Nanobody substitutions against Gp230

The target is Gp230, or possibly one domain of it: MLRIVDEMNNEGTLIIKDEGNKLKFKIEEHNTGEEKTIKLGLKKLKKLYRSIDKYVNYDEIKRDDKDGCSYVLEKNKKFLEVELCVVNYGFVIGELTDSGRQDNWVVITVEDEEMEDILKELERKINELEGDTNEK

The starting nanobody, numbered sequentially like the target, is: EVQLQESGGGLVQAGGSLRLSCAASGRTSNIYFMGWFRQAPGKEREFVAEIHWGHGSTYYADSVKGRFTISRDNAKNTVYLQMNSLKPEDTAVYYCAAADIYNPQYSYWGQGTQVTVSS

Predicted structure:
Amino acid sequence: MLRIVDEMNNEGTLIIKDEGNKLKFKIEEHNTGEEKTIKLGLKKLKKLYRSIDKYVNYDEIKRDDKDGCSYVLEKNKKFLEVELCVVNYGFVIGELTDSGRQDNWVVITVEDEEMEDILKELERKINELEGDTNEK
Amino acid sequence: EVQLQESGGGLVQAGGSLRLSCAASGRTSNIYFMGWFRQAPGKEREFVAEIHWGHGSTYYADSVKGRFTISRDNAKNTVYLQMNSLKPEDTAVYYCAAADIYNPQYSYWGQGTQVTVSS
């Protein structure tokens, strides 16, 4: 379980927790008690990892990253978004309307070190799920 | 804080076109969405169009789809509303609005610009 507390920008907590063959992402906003959750399996975890890793760790010269400041995953009328070019890194979980508009989101801001911890947690789960598959 | 200033309103004949502009100033680095709303006298304010600032996805009210186009110029912190094939029912005060990433509701509003479409 990874737990990140934002005390400065939008008082809230991000929790990343194992849930079977998925990771559960939860943001709880402290002032309102509002919670949003999304569960991601292997395929979407790999997409999320690549999007964050591309910006944080890769040599920008090797990749044309000029368009990549915001990354959105959608699942079951929910979305998870990473804002990579705001003042700090933003993690957003929210809902989609019937027309596909983003709505009712909560956010926390994470620092560089915390983003690296998120990448490690994603990598750990991806390796676990791929190791299980490969053991057959 | 974000300040929003609309321009481009006026009087136009039915079937005509107008282009609204909205310039954002102040603490604009956290803008997540910008959009347009409108309010006719005696009616509630209604959504018209919005654009996601980061990835540029757009959304429209059904009543304006195919006639109105929202666009942005991030270097100028400006959003535009191109209004074509205007109808008398489009007559309203048009408001620019912005949401920052930390507030899921539109929290910043312009003063409004009048659009009047005559028959």

All structures and effects on binding are computed estimates that have not been tested experimentally.

The first mutant is Tyr32→Asn in CDR1 of the starting binder, which the model cannot dock reliably, so the tyrosine has no known partners. With the start as the baseline, the substitution lowers predicted affinity. The pose remains uncertain, and no contact explains the drop.

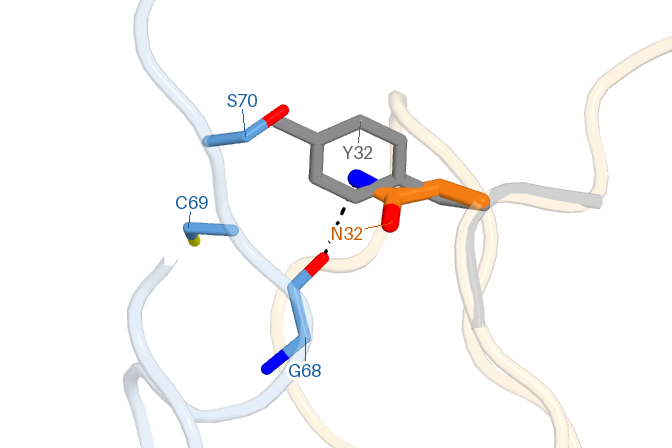
Tyr32→Asn near target Gly68, Cys69 and Ser70, with the old binder overlaid on the new pose, the old side chain gray, the new one orange and target residues blue. Here and below, any dashes link polar atoms that lie close in one sampled model; the text goes by what most predictions agree on, which may be fewer bonds.

Tyr102→Asp replaces a CDR3 aromatic whose contacts are also unknown. With this substitution, affinity will probably decrease. A small acid offers less surface to bury, but without a dependable pose that is only a guess.

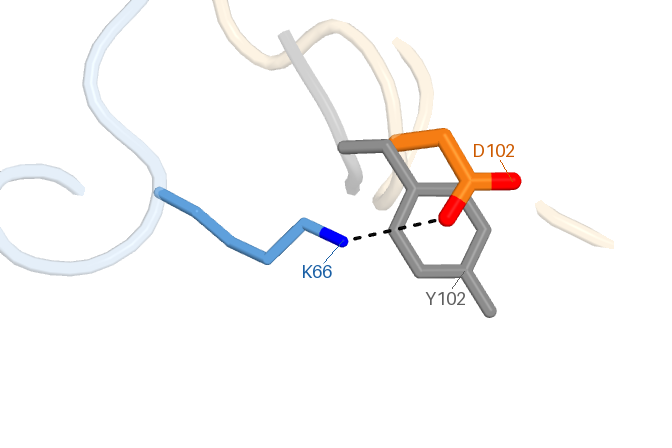
Tyr102→Asp near target Lys66, with the old binder overlaid on the new pose.

Glu50→Thr removes a CDR2 charge that has no established partner. Versus the start, this mutant is predicted to bind worse. Its placement is too uncertain to show why.

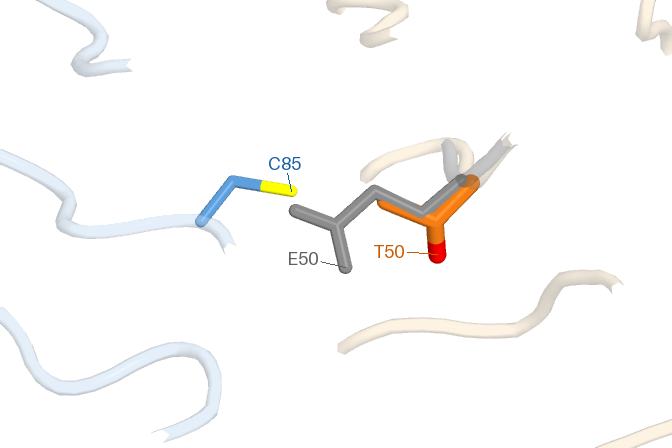
Glu50→Thr near target Cys85, with the old binder overlaid on the new pose.

Ser29→Asp adds a charge to CDR1, where the serine has no assignable contacts. The model says it weakens the interface. The binder still finds no definite position, leaving the cause open.

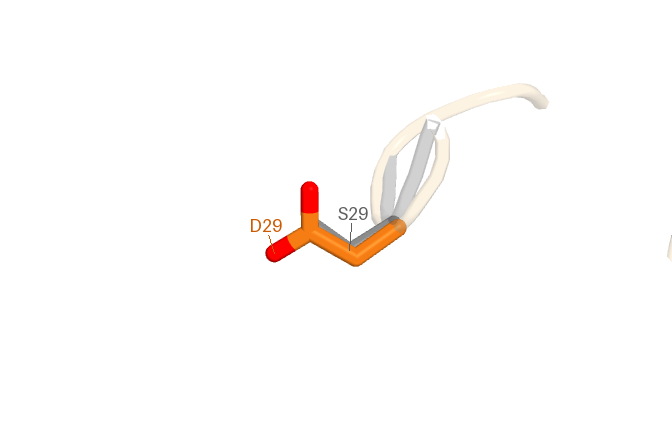
Ser29→Asp, with the old binder overlaid on the new pose and no target residue close enough to draw.

His52→Thr shortens a CDR2 residue whose partners are likewise undefined. Relative to the start, it lowers computed affinity. Again there is no reliable structure to interpret, and the starting design remains the incumbent.

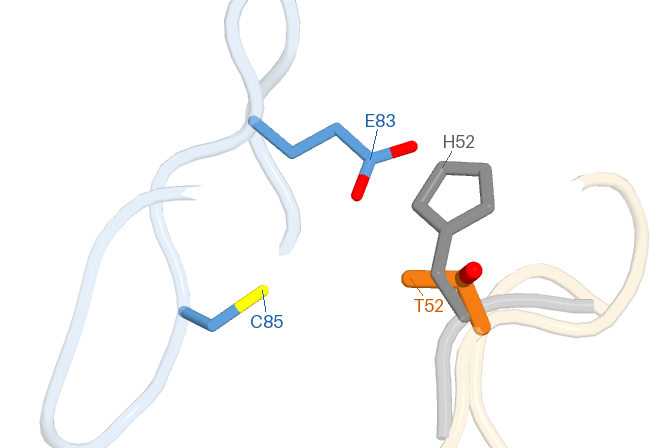
His52→Thr near target Glu83 and Cys85, with the old binder overlaid on the new pose.

Tyr32→Met puts a flexible, nonpolar chain in place of the unplaced CDR1 tyrosine. With this substitution, affinity will probably increase. A credible pose now appears, with the methionine against target Phe79 and Trp105. It may fit this aromatic surface more easily than a rigid tyrosine, while supplying hydrophobic contact that asparagine cannot. This mutant becomes the incumbent.

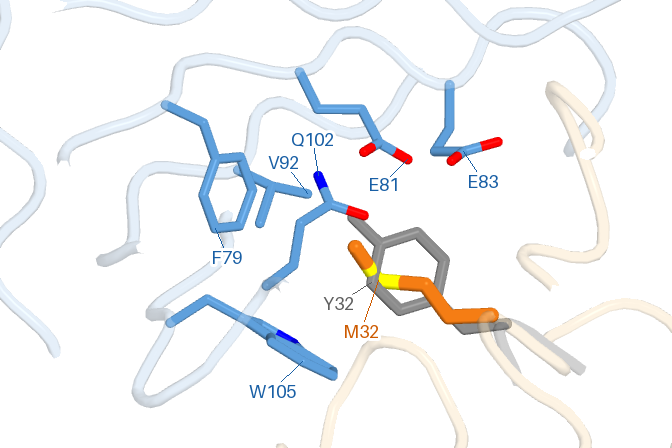
Tyr32→Met with target Phe79, Val92 and Trp105 among the residues drawn.

His52→Asn alters a CDR2 histidine that, in the incumbent, lies against target strand residue Glu81 and hydrogen-bonds to it. Versus the incumbent, the mutant is predicted to bind far worse. The pose becomes unreliable. Asparagine can donate a hydrogen bond, but like threonine it may lack the reach and surface to replace the ring.

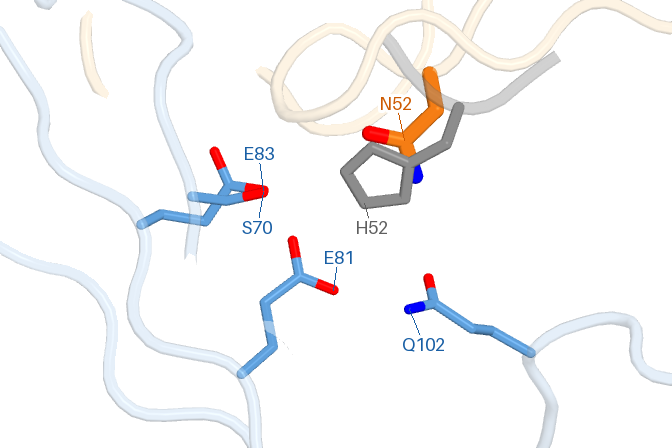
His52→Asn with target Ser70, Glu81, Glu83 and Gln102.

Gly54→Arg + Ile101→Tyr changes CDR2 and CDR3 together. The glycine only grazes target Asp67 and Ser70, while the isoleucine rests on target Glu83, Val92 and Val107 and makes a backbone hydrogen bond to target Trp105. The model says the pair greatly weakens the interface. No dependable pose survives. Tyrosine could be too bulky for the isoleucine's site, but this mutant cannot separate the two substitutions.

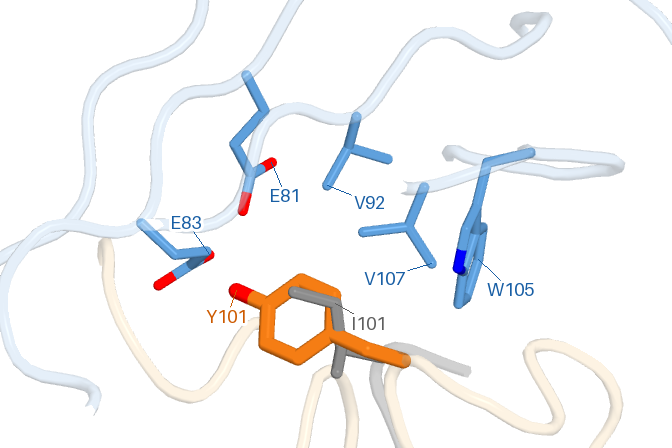
Ile101→Tyr with target Glu83, Val92, Trp105 and Val107, the mutant overlaid on the earlier design's pose.

Glu50→Tyr replaces a CDR2 acid that now forms a salt bridge with target Arg101. With the incumbent as the baseline, it sharply lowers predicted affinity. The model can no longer place the binder with confidence. Neither tyrosine nor the earlier threonine is charged, which suggests that this position needs an acid to meet the arginine.

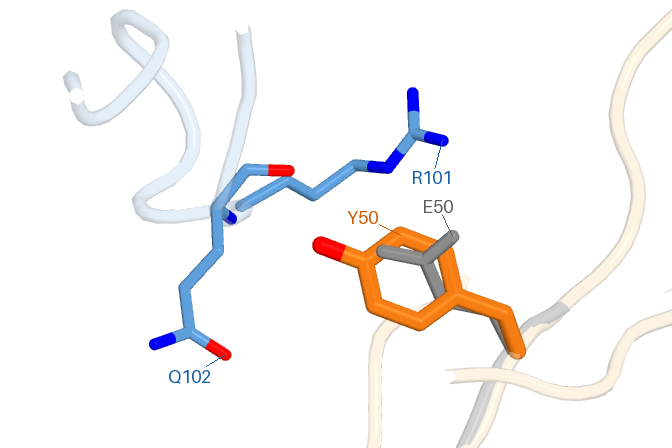
Glu50→Tyr with target Arg101 and Gln102, the mutant overlaid on the earlier design's pose.

Ser57→Arg lengthens a CDR2 residue that makes no lasting contact with the target. With this substitution, affinity will probably increase. The arginine forms a salt bridge with target strand residue Glu74, plausibly because its long, positive side chain spans a gap that serine cannot. It joins Met32 in the incumbent.

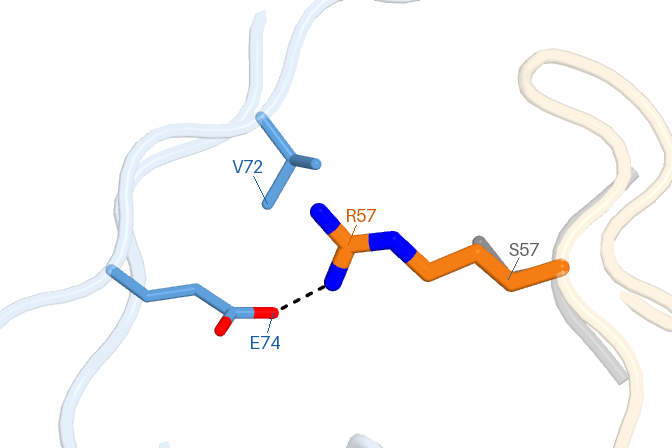
Ser57→Arg with target Val72 and Glu74.

Pro104→Ser changes a CDR3 proline that sits against target Trp105. Versus the incumbent, this mutant is predicted to bind better. The serine keeps that contact and also touches target Asn104. Removing the proline's backbone constraint may let CDR3 settle more closely along this target loop. The substitution is carried forward.

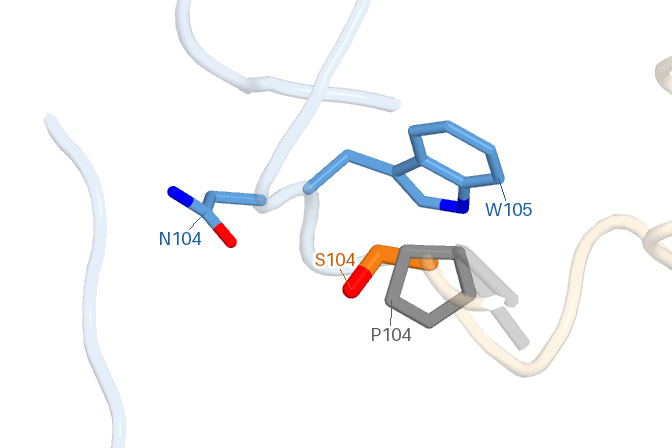
Pro104→Ser with target Asn104 and Trp105.

His52→Lys offers a full positive charge in place of the ring that contacts and hydrogen-bonds to target Glu81. The model says it severely weakens the interface. The pose is no longer trustworthy, although lysine should suit an acid. Perhaps this version of the binder relies on the ring's shape to hold its position.

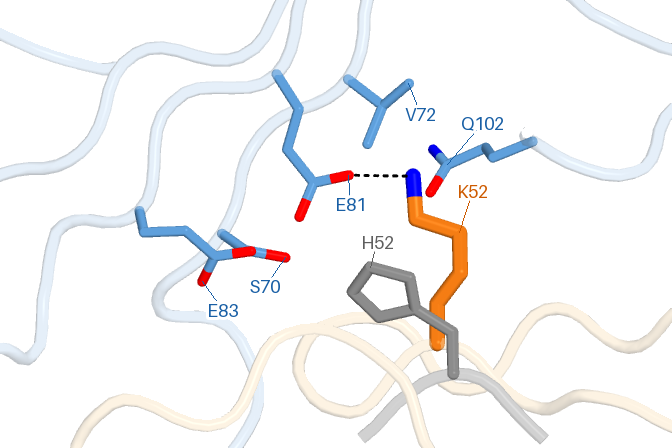
His52→Lys with target Val72, Glu81, Glu83 and Gln102.

Gly54→Arg + Ala99→Arg replaces a CDR2 glycine that brushes target Lys66, Asp67 and Ser70, and a CDR3 alanine with no persistent contact. Measured against the incumbent, the pair raises predicted affinity. Binder Arg54 leans on target Ser70. Binder Arg99 forms a salt bridge with target Asp103, hydrogen-bonds to the backbone of target Gln102 and lies against target Trp105. These gains apparently outweigh its closeness to the like charge of target Arg101. Neither substitution is tested alone, so both share the credit and enter the incumbent. Since Arg54 is tolerated here, Ile101→Tyr looks the likelier cause of the earlier pair's loss, though the background differs.

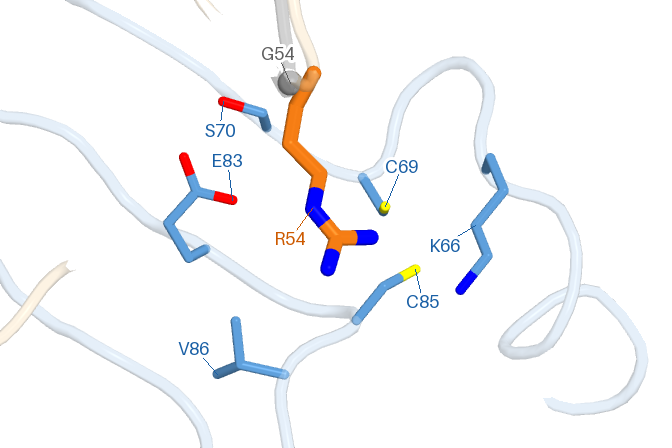
Gly54→Arg with target Lys66, Ser70, Glu83 and Cys85 among the residues drawn.

Arg57→Gln removes the CDR2 charge that pairs with target Glu74. With this substitution, affinity will probably stay about the same. The glutamine finds no stable partner. Elsewhere, binder His55 loses its hydrogen bond to target Gln102, and binder Tyr102 leaves target Asn9. The contacts do not explain why this costs so little, but the salt bridge may matter less now that the interface is more extensive. The incumbent keeps Arg57.

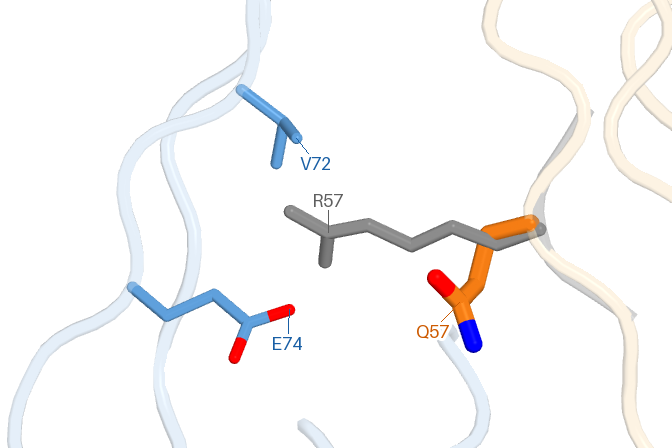
Arg57→Gln with target Val72 and Glu74.

His52→Lys is next made in the binder carrying Arg54 and Arg99, where the histidine still touches and hydrogen-bonds to target Glu81. Versus the incumbent, this mutant is predicted to bind about equally well. The lysine forms a salt bridge with target Glu81, and it rests against and hydrogen-bonds to target Gln102. Binder His55 trades its bond to that glutamine for packing and backbone hydrogen bonds with target Asp67, while binder Tyr102 loses contact with target Val107. The added arginines may anchor the binder enough to absorb a substitution that previously cost it the pose. With no clear gain, His52 stays.

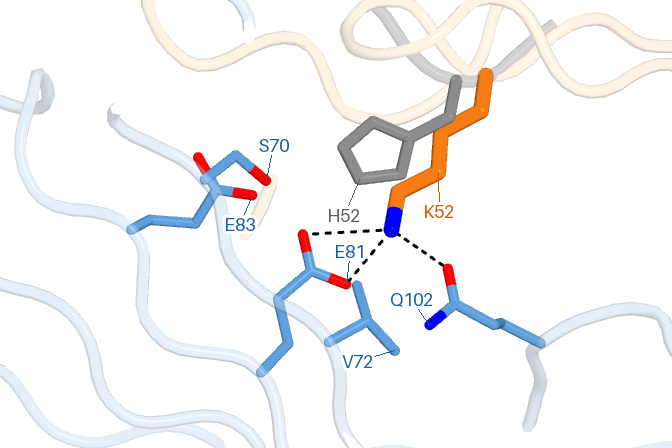
His52→Lys with target Val72, Glu81, Glu83 and Gln102.

Ile101→Arg puts a charge in CDR3 where the isoleucine nestles against target Glu83, Val92 and Val107 and bonds through its backbone to target Trp105. The model says it weakens the interface. The arginine keeps the backbone bond and gains a salt bridge with target Glu83, but gives up the packing. Binder Arg54 gains a hydrogen bond to the backbone of target Leu84, while binder His52 packs less well against target Glu81 and binder Tyr102 leaves target Asn9. The new polar contacts seem not to repay the lost hydrophobic fit. A preference for a compact aliphatic residue would also agree with the tyrosine result.

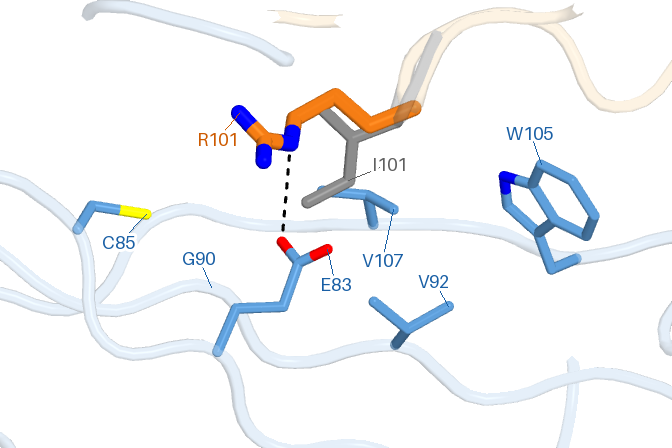
Ile101→Arg with target Glu83, Val92, Trp105 and Val107 among the residues drawn.

Phe33→Leu replaces a CDR1 ring that lies across target Gln102 and Trp105. With the incumbent as the baseline, it greatly lowers predicted affinity. The leucine touches only the tryptophan. Binder Met32 picks up target Phe79, but binder His55 loses its hydrogen bond to target Gln102 and binder Ser104 comes away from target Trp105. The broad, flat ring probably supports this whole patch in a way that leucine cannot, so Phe33 stays.

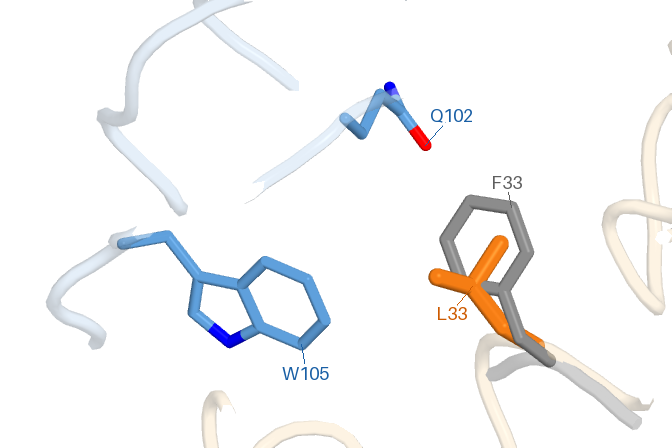
Phe33→Leu with target Gln102 and Trp105.

The best design carries Tyr32→Met + Gly54→Arg + Ser57→Arg + Ala99→Arg + Pro104→Ser. It has a confidently modeled interface and is predicted to bind far better than the start. Its sequence is: EVQLQESGGGLVQAGGSLRLSCAASGRTSNIMFMGWFRQAPGKEREFVAEIHWRHGRTYYADSVKGRFTISRDNAKNTVYLQMNSLKPEDTAVYYCAARDIYNSQYSYWGQGTQVTVSS

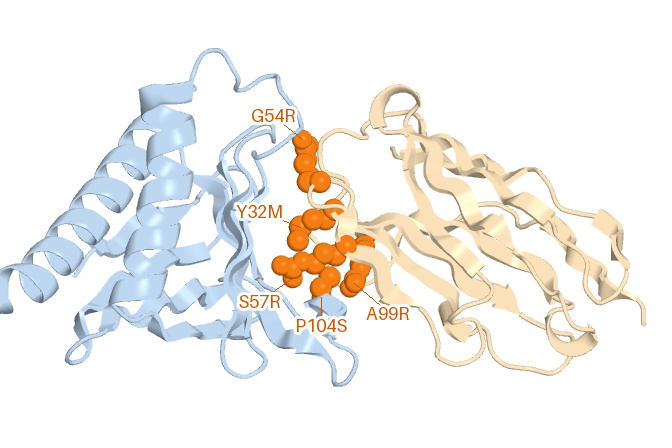
The whole final complex, with the target pale blue, the binder pale orange and side chains that differ from the start shown as orange spheres.

The predictions favor a binder that surrounds target Trp105 and covers the nearby strand valines. That calls for a flexible nonpolar residue at binder position 32, where methionine finally rests on target Val92 and Trp105, an aromatic ring at 33, and a compact hydrophobe at 101. At binder position 104, serine is preferred to proline. Binder Tyr102 extends the contact to target Asn9, Asn10 and Val107.

Around this core, the predictions favor matched charges and hydrogen bonds: binder Glu50 for target Arg101, binder His52 for target Glu81, and binder Arg99 for target Asp103, the last supported only together with Arg54. Binder Arg57 helps on introduction by reaching target Glu74, although glutamine later serves about as well. Binder Phe47 and Tyr59 also flank target Arg101, and binder His55 meets target Val72 and Gln102, but these positions are untested.

The substitutions predicted to be worth avoiding are those that remove the acid at binder position 50, put a short polar residue at 32 or 52, shrink the ring at 33, or bring a charge, and possibly a bulky ring, to 101. Lysine at 52 is tolerated only in the later, more extensive interface, and even there its new salt bridge brings no predicted gain.